# Substitutions in a minibinder against LolB

A tyrosine side chain extended from a β-strand of the target, offering a broad aromatic face on a surface shared with several arginines and a proline-containing loop. The target was the outer-membrane lipoprotein LolB from an unclassified *Thiomonas*, possibly one domain of it, and the binder was a 73-residue miniprotein. All structures and outcomes here came from computational prediction, and real binding may differ.

Target sequence: MRSIDLTRRAAASLIVLALVGCATPRRVAVCPAAWSGRIAVTQGDAQHGLYGNFRLQLGKGGGSFDLLSPLGQTLAQARWNEARAQVDDGHGVREFASFEAMAQATIGLPLPRAALQDWVRGEPSAALPSTPLADGGFAQLGWDVRVEREAGRVRLLRASRATGEPARVSLVFDASCAQVK

Starting binder sequence: SSSSSSSSSSRYAALIFYLRSNGLSDDKISMILAAMEAGDKKKLRSYLKRFLGEDDDDFVDAIYDDLEAGKDA

The predicted pose of the binder on its target:
């Protein structure tokens, strides 16, 4: 359909290049900020864990995570930024020094905040060493992260700790990334 | 609970807590655990769909695979 046999001029090329070239890199450009689906976390011999529905929002330097019952009741709400995190599970608000400290204290999983932000997009954190794995996954921060994609978006993310105490995190995203408003 | 159920219950403790937290009765939890022990993913998916409204087979498979891996470890 785009067979251009008419007239092509440097102006058309310059306009297309200028539009594309003026786009600055964005860290939250495309599937920006809201994911939902299912979460499973296990530790040790699966004696400790967390299963449920989730909503995850990530923004600049922070985010929020809601744990929901299958019927949609909010069971817990977590919020964090670069400096602190908190969780409200209906028994009051608990404060933590970081997202990592909150995750360790509440579900026994010291997940780095920066790694979560990139990992949910199926990518390693660019600021840290990583090794490619099969199926579009990667090893980073002592975790093996594997992804399955549907229509270019992460459908299933499975992370397992490569050494030390066993831990597994599985995120099953709803059929498309939560389409942002 | 029987004397041997504590080792099996230990393996499924997180799953049991999740199921109870979402209001499932003990008999429904027992049906789900029996499907886990039998390795019957199809039955597990059916029970979680019926009892919890869980329509996501990939999530159910993730639960099964995590607990099966722990069973061998």
């Amino acid at each position: 359909m785009r067979s251009i046999d008419l007239t092509r001029r440097a102006a058309a090329s310059l306009i297309v290049l200028a539009l594309v070239g003026c786009a600055t890199p964005r860290r939250v450009a495309v599937c920006p900020a809201a994911w939902s689906g299912r979460i499973a976390v296990t530790q040790g011999d699966a004696q400790h864990g967390l299963y449920g529905n989730f909503r995850l929002q990530l923004g600049k330097g922070g985010g929020s995570f809601d744990l929901l019952s299958p019927l949609g009741q909010t069971l817990a709400q977590a919020r964090w930024n670069e400096a602190r995190a908190q969780v409200d599970d209906g028994h009051g608000v608990r404060e933590f020094a970081s997202f990592e400290a909150m995750a360790q204290a509440t579900i026994g999983l010291p997940l780095p905040r920066a790694a979560l932000q990139d990992w949910v997009r199926g990518e390693p954190s660019a600021a840290l060493p990583s090794t490619p794995l099969a199926d579009g996954g990667f090893a980073q921060l002592g975790w093996d992260v594997r992804v399955e994609r549907e229509a270019g978006r992460v459908r299933l993310l499975r992370a397992s700790r490569a050494t030390g105490e066993p831990a597994r995190v599985s995120l099953v995203f709803d059929a498309s990334c939560a389409q942002v408003k | 609970s029987s004397s041997s159920s504590s080792s099996s219950s230990s393996r499924y403790a997180a799953l049991i807590f999740y199921l109870r937290s979402n209001g499932l009765s003990d008999d429904k939890i027992s049906m789900i655990l029996a499907a886990m022990e039998a390795g019957d993913k199809k039955k597990l998916r059916s029970y979680l769909k019926r009892f919890l409204g869980e329509d996501d087979d990939d999530f159910v498979d993730a639960i099964y695979d995590d607990l099966e891996a722990g069973k061998d470890a």

In the starting model, the binder's Ala14, Tyr18 and Ile63 gathered around that tyrosine, the target's Tyr51. Helix 1 of the binder reached the target's Pro70 loop, while helix 4 and the loop before it brought acidic side chains to the target's arginines. Each step tested one substitution in the working design, meaning the best binder found up to that point.

## Step 1: A14M

Grafting A14M onto the starting binder loosened its predicted grip. Ala14, in helix 1, had rested against the target's Gly49 and Tyr51, and with methionine the model could not place the binder reliably. A glycine lets a partner approach the strand closely, so there was probably little room for a long side chain. Alanine stayed.

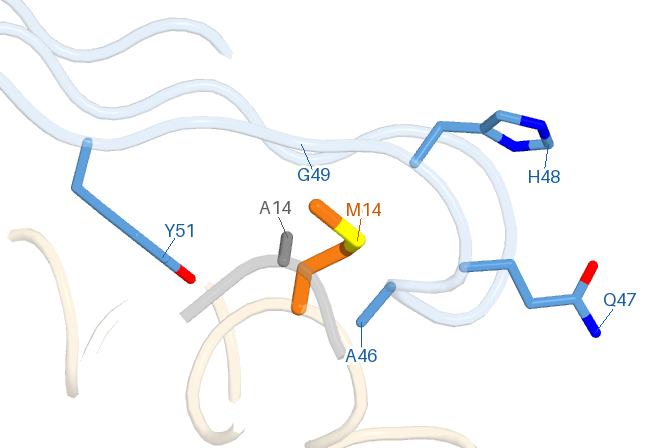
A14M beside target Ala46, Gln47, His48, Gly49 and Tyr51, with the old side chain gray, the new one orange and target residues blue. Throughout, dashed lines are the polar contacts of just the one model drawn; the text follows the consensus of the predictions, so the two can differ.

## Step 2: A62G

The predicted effect of A62G on binding was strongly negative. Ala62, in helix 4, had only grazed the target's Arg158 and Ser170, yet the glycine variant had no dependable binding arrangement. Glycine removes the methyl group and favors helices poorly, and either change could have contributed. It was discarded.

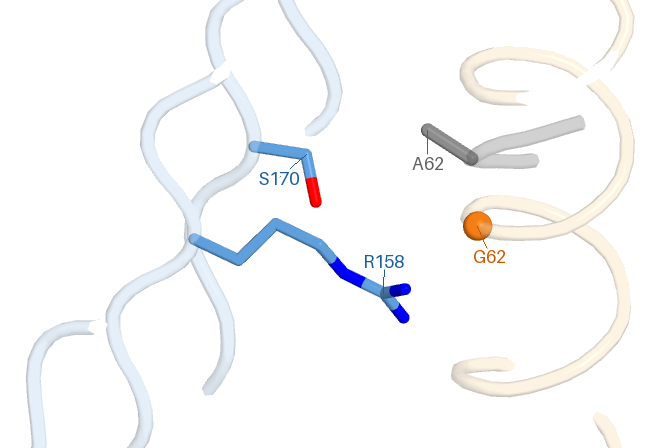
A62G with target Arg158 and Ser170.

## Step 3: D56M

The D56M variant was predicted to engage the target far less strongly than the working design. Asp56, in the loop before helix 4, had formed a salt bridge with the target's Arg155, although it also lay near the like-charged target Asp174. With methionine, the binder's position became uncertain. The salt bridge was presumably worth more than relief from that repulsion, and aspartate remained.

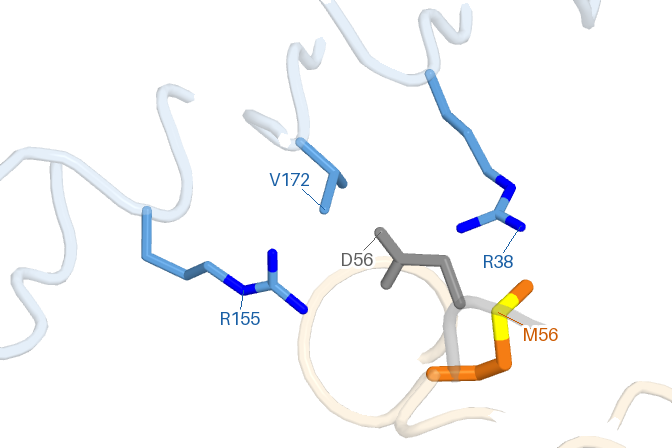
D56M with target Arg38, Arg155 and Val172.

## Step 4: N22A

The N22A variant's modelled affinity was much higher than that of the working design. Both asparagine and alanine at this helix 1 position touched the target's Pro70, so no new partner accounted for the gain. A methyl group plausibly suited the nonpolar proline ring better than an amide, which is costly to strip of water, and alanine also favors helices. N22A was carried forward.

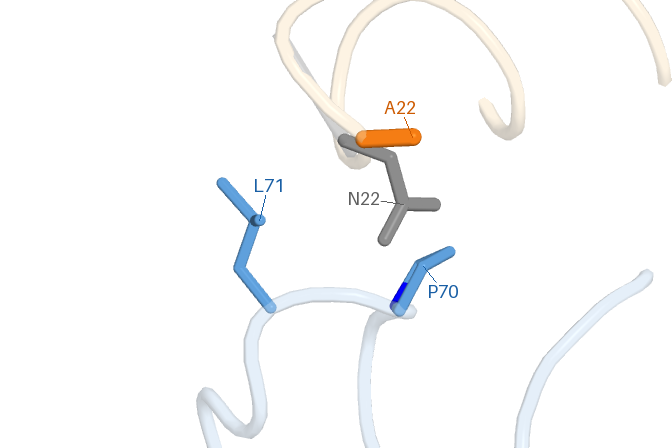
N22A with target Pro70 and Leu71, the old binder superimposed on the new pose.

## Step 5: A14M

For A14M, now tested alongside Ala22, the model expected binding to fall. This time the binder had a defined position, and methionine met the same target residues as alanine, Gly49 and Tyr51. The added bulk found no new partner, again suggesting a space suited to a small residue. Ala14 was retained.

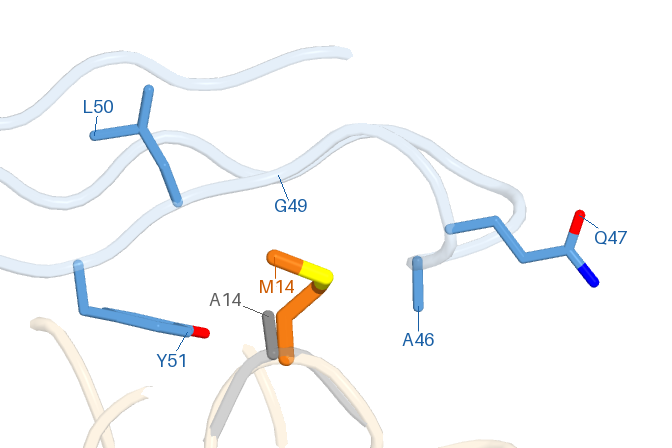
A14M with target Ala46, Gln47, Gly49, Leu50 and Tyr51.

## Step 6: A73Q

Introducing A73Q left the predicted grip essentially unchanged. The binder's C-terminal alanine had leaned on Asp45 in a target loop, whereas glutamine made no persistent contact. Chain ends are often mobile, which may explain why this contact was dispensable. The substitution was not adopted.

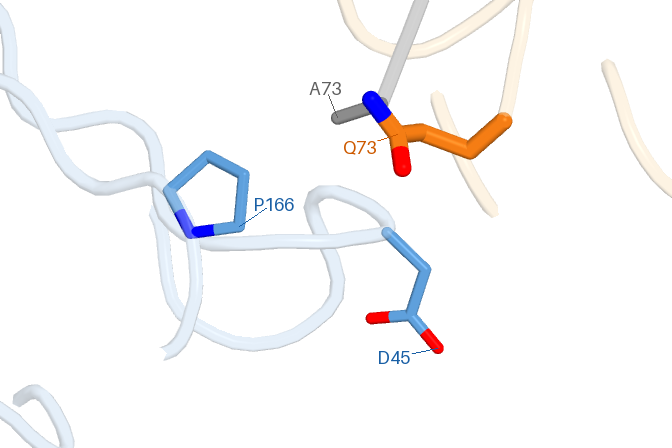
A73Q with target Asp45 and Pro166.

## Step 7: L15M

The computed effect of L15M on binding was about neutral. Leu15, in helix 1, had just brushed the target's Tyr51, and methionine settled against it more fully. Both side chains are hydrophobic and compatible with an aromatic ring, and the fuller contact brought no clear advantage. Leucine was kept.

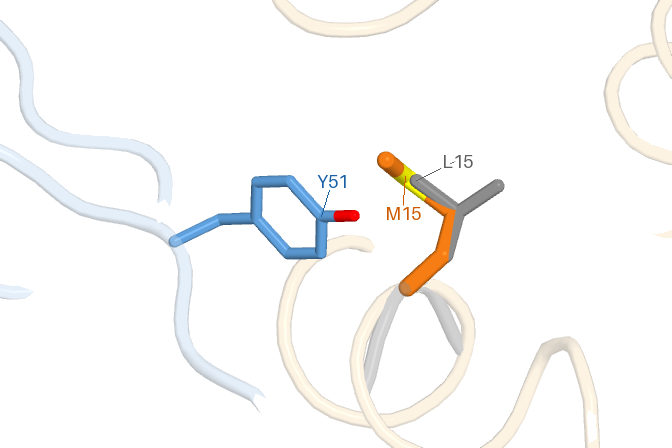
L15M with target Tyr51.

## Step 8: A22K

The A22K variant engaged the target far less strongly in the prediction. Alanine had fitted against the target's Pro70, but lysine left the model without a trustworthy complex. Taken with the asparagine result, this suggested that helix 1 needed a small, nonpolar side chain where it met the loop. Ala22 stayed.

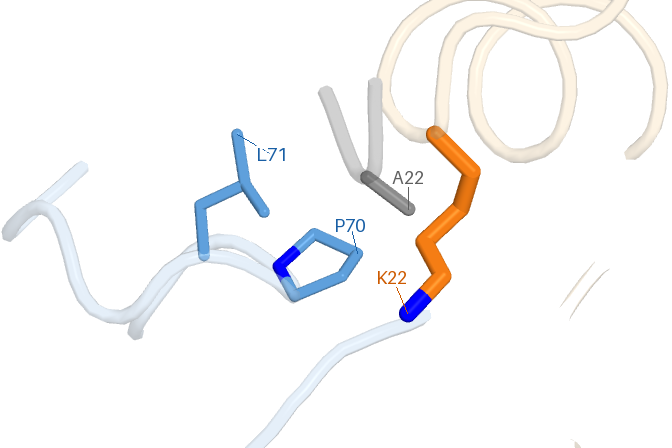
A22K with target Pro70 and Leu71.

## Step 9: L15K

The L15K variant's expected affinity was much lower. Lysine gave up leucine's light touch on the target's Tyr51 and found no stable partner. Elsewhere, the binder's Asp58 lost contact with the target's Val172. Since methionine had been tolerated, the likely problem was a charge in a hydrophobic position, perhaps disturbing the binder's own packing. Lysine was rejected.

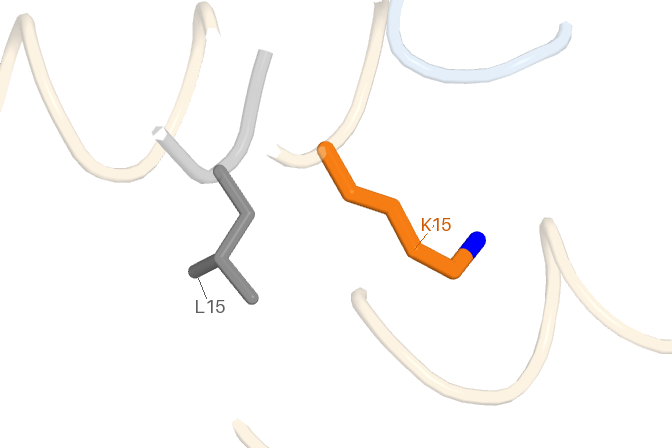
L15K, with the old binder superimposed on the new pose and no target residue near enough to draw.

## Step 10: D66T

For D66T, the model expected binding to hold. Asp66, in helix 4, had lain against the target's Arg168 and shared a hydrogen bond with it involving the backbone. Threonine touched target Ala40, Thr42 and Arg168, with a backbone hydrogen bond to Thr42 and a hydrogen bond to Tyr51. One set of polar interactions apparently substituted for another, and aspartate was retained.

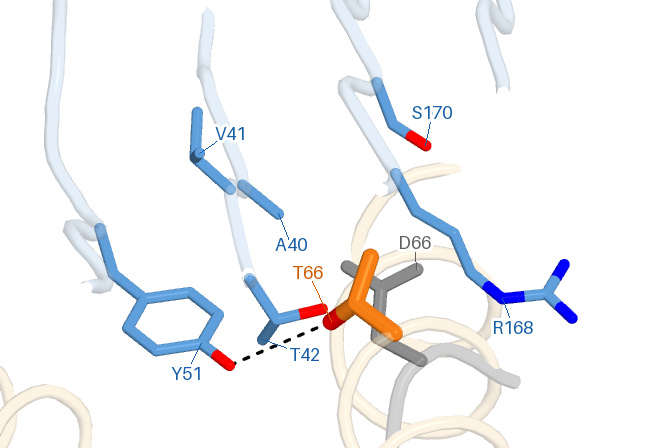
D66T with target Ala40, Val41, Thr42, Tyr51, Arg168 and Ser170.

## Step 11: A62I

Grafting A62I onto the working design improved its predicted grip. Alanine had only skimmed the target's Ala40, Arg158 and Ser170, whereas isoleucine sat firmly against Ser170. The binder's Phe59 also gained contact with target Tyr51, while its Asp58 lost contact with target Val172. The order of glycine, alanine and isoleucine suggested a gap under helix 4 that nonpolar bulk could fill. A62I joined N22A in the working design.

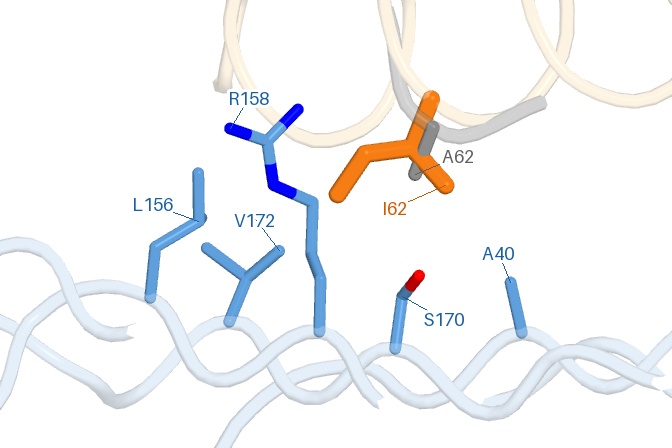
A62I with target Ala40, Leu156, Arg158, Ser170 and Val172.

## Step 12: S5P

The modelled effect of S5P on binding was neutral. Neither serine nor proline in the binder's N-terminal loop made lasting contact with the target, so stiffening this segment probably mattered little. The binder's Asp58 lost contact with target Leu156, a distant change with no evident explanation. Serine remained.

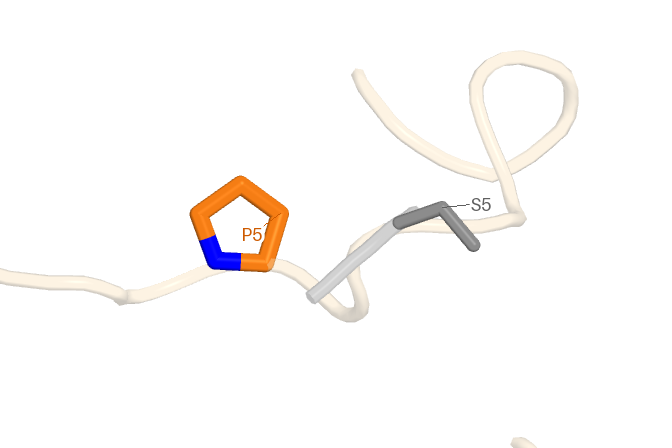
S5P, with the old binder superimposed on the new pose and no target residue within drawing range.

## Step 13: D65E

The D65E variant was predicted to engage the target about as strongly as the working design. Asp65, in helix 4, no longer held the salt bridge to the target's Arg158 seen in the starting model, and the longer glutamate restored it. Competition from water and the cost of ordering a flexible side chain may have offset the attraction. Glutamate was not carried forward.

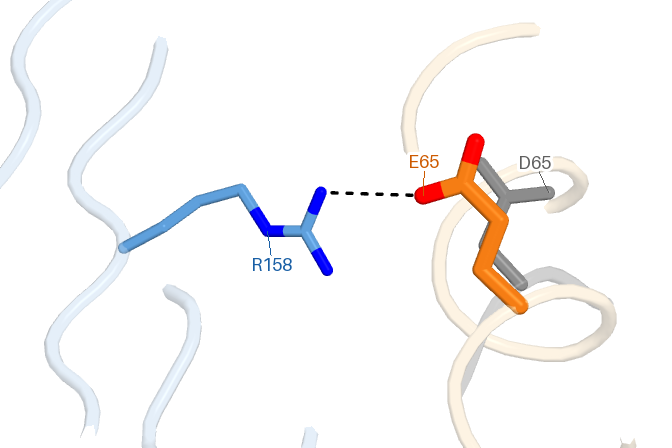
D65E with target Arg158.

## Step 14: I63M

The I63M variant's computed affinity was about the same. Isoleucine and methionine at this helix 4 position both lay against the target's Tyr51. Hydrophobic cover for the ring seemed to matter more than side-chain branching. Ile63 was kept.

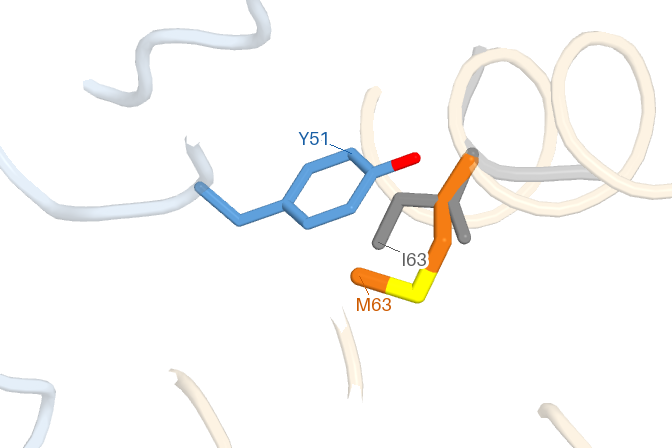
I63M with target Tyr51.

## Step 15: D55Q

For D55Q, the model expected binding to stay level. Neither side chain at this loop position contacted the target consistently. Unlike its neighbor Asp56, the binder's Asp55 had no arginine partner, which probably made its charge expendable. The working design was unchanged.

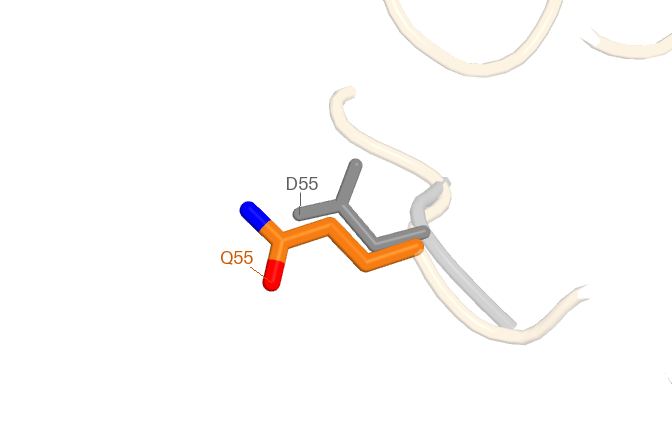
D55Q, with no target residue close enough to show.

## The resulting design

The best design carried N22A/A62I. It was predicted to bind far better than the starting binder, with a confidently modelled interface.

Final binder sequence: SSSSSSSSSSRYAALIFYLRSAGLSDDKISMILAAMEAGDKKKLRSYLKRFLGEDDDDFVDIIYDDLEAGKDA

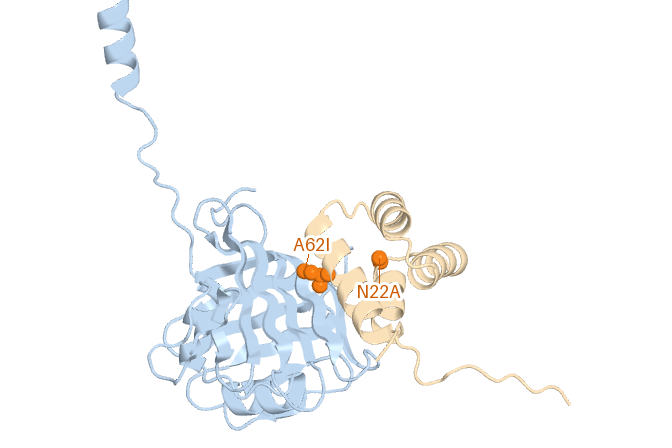
The final complex, with the target pale blue, the binder pale orange and the side chains that differ from the start as orange spheres.

## What the predictions favored against LolB

The predictions favored a hydrophobic collar around the target's Tyr51, supplied by the binder's Ala14, Leu15, Tyr18, Phe59 and Ile63. Methionine was tolerated at binder positions 15 and 63. Tyr18 and Phe59 were never varied, so their importance was inferred from contacts alone.

The preferred size depended on the surface opposite. Alanine suited binder position 14, facing target Gly49, and position 22, which joined the binder's Tyr18 and Leu52 against target Pro70. Position 62, over target Ser170, did better with the larger isoleucine.

Acidic binder residues complemented the target's arginines: Glu54 paired with Arg38, Asp56 and Asp58 with Arg155, and Asp66 with Arg168. The acid at position 56 appeared important, whereas position 66 accepted threonine, and an added salt bridge from position 65 brought no clear gain.

The models argued against methionine at binder positions 14 and 56, lysine at 15 and 22, a return to asparagine at 22, and glycine at 62.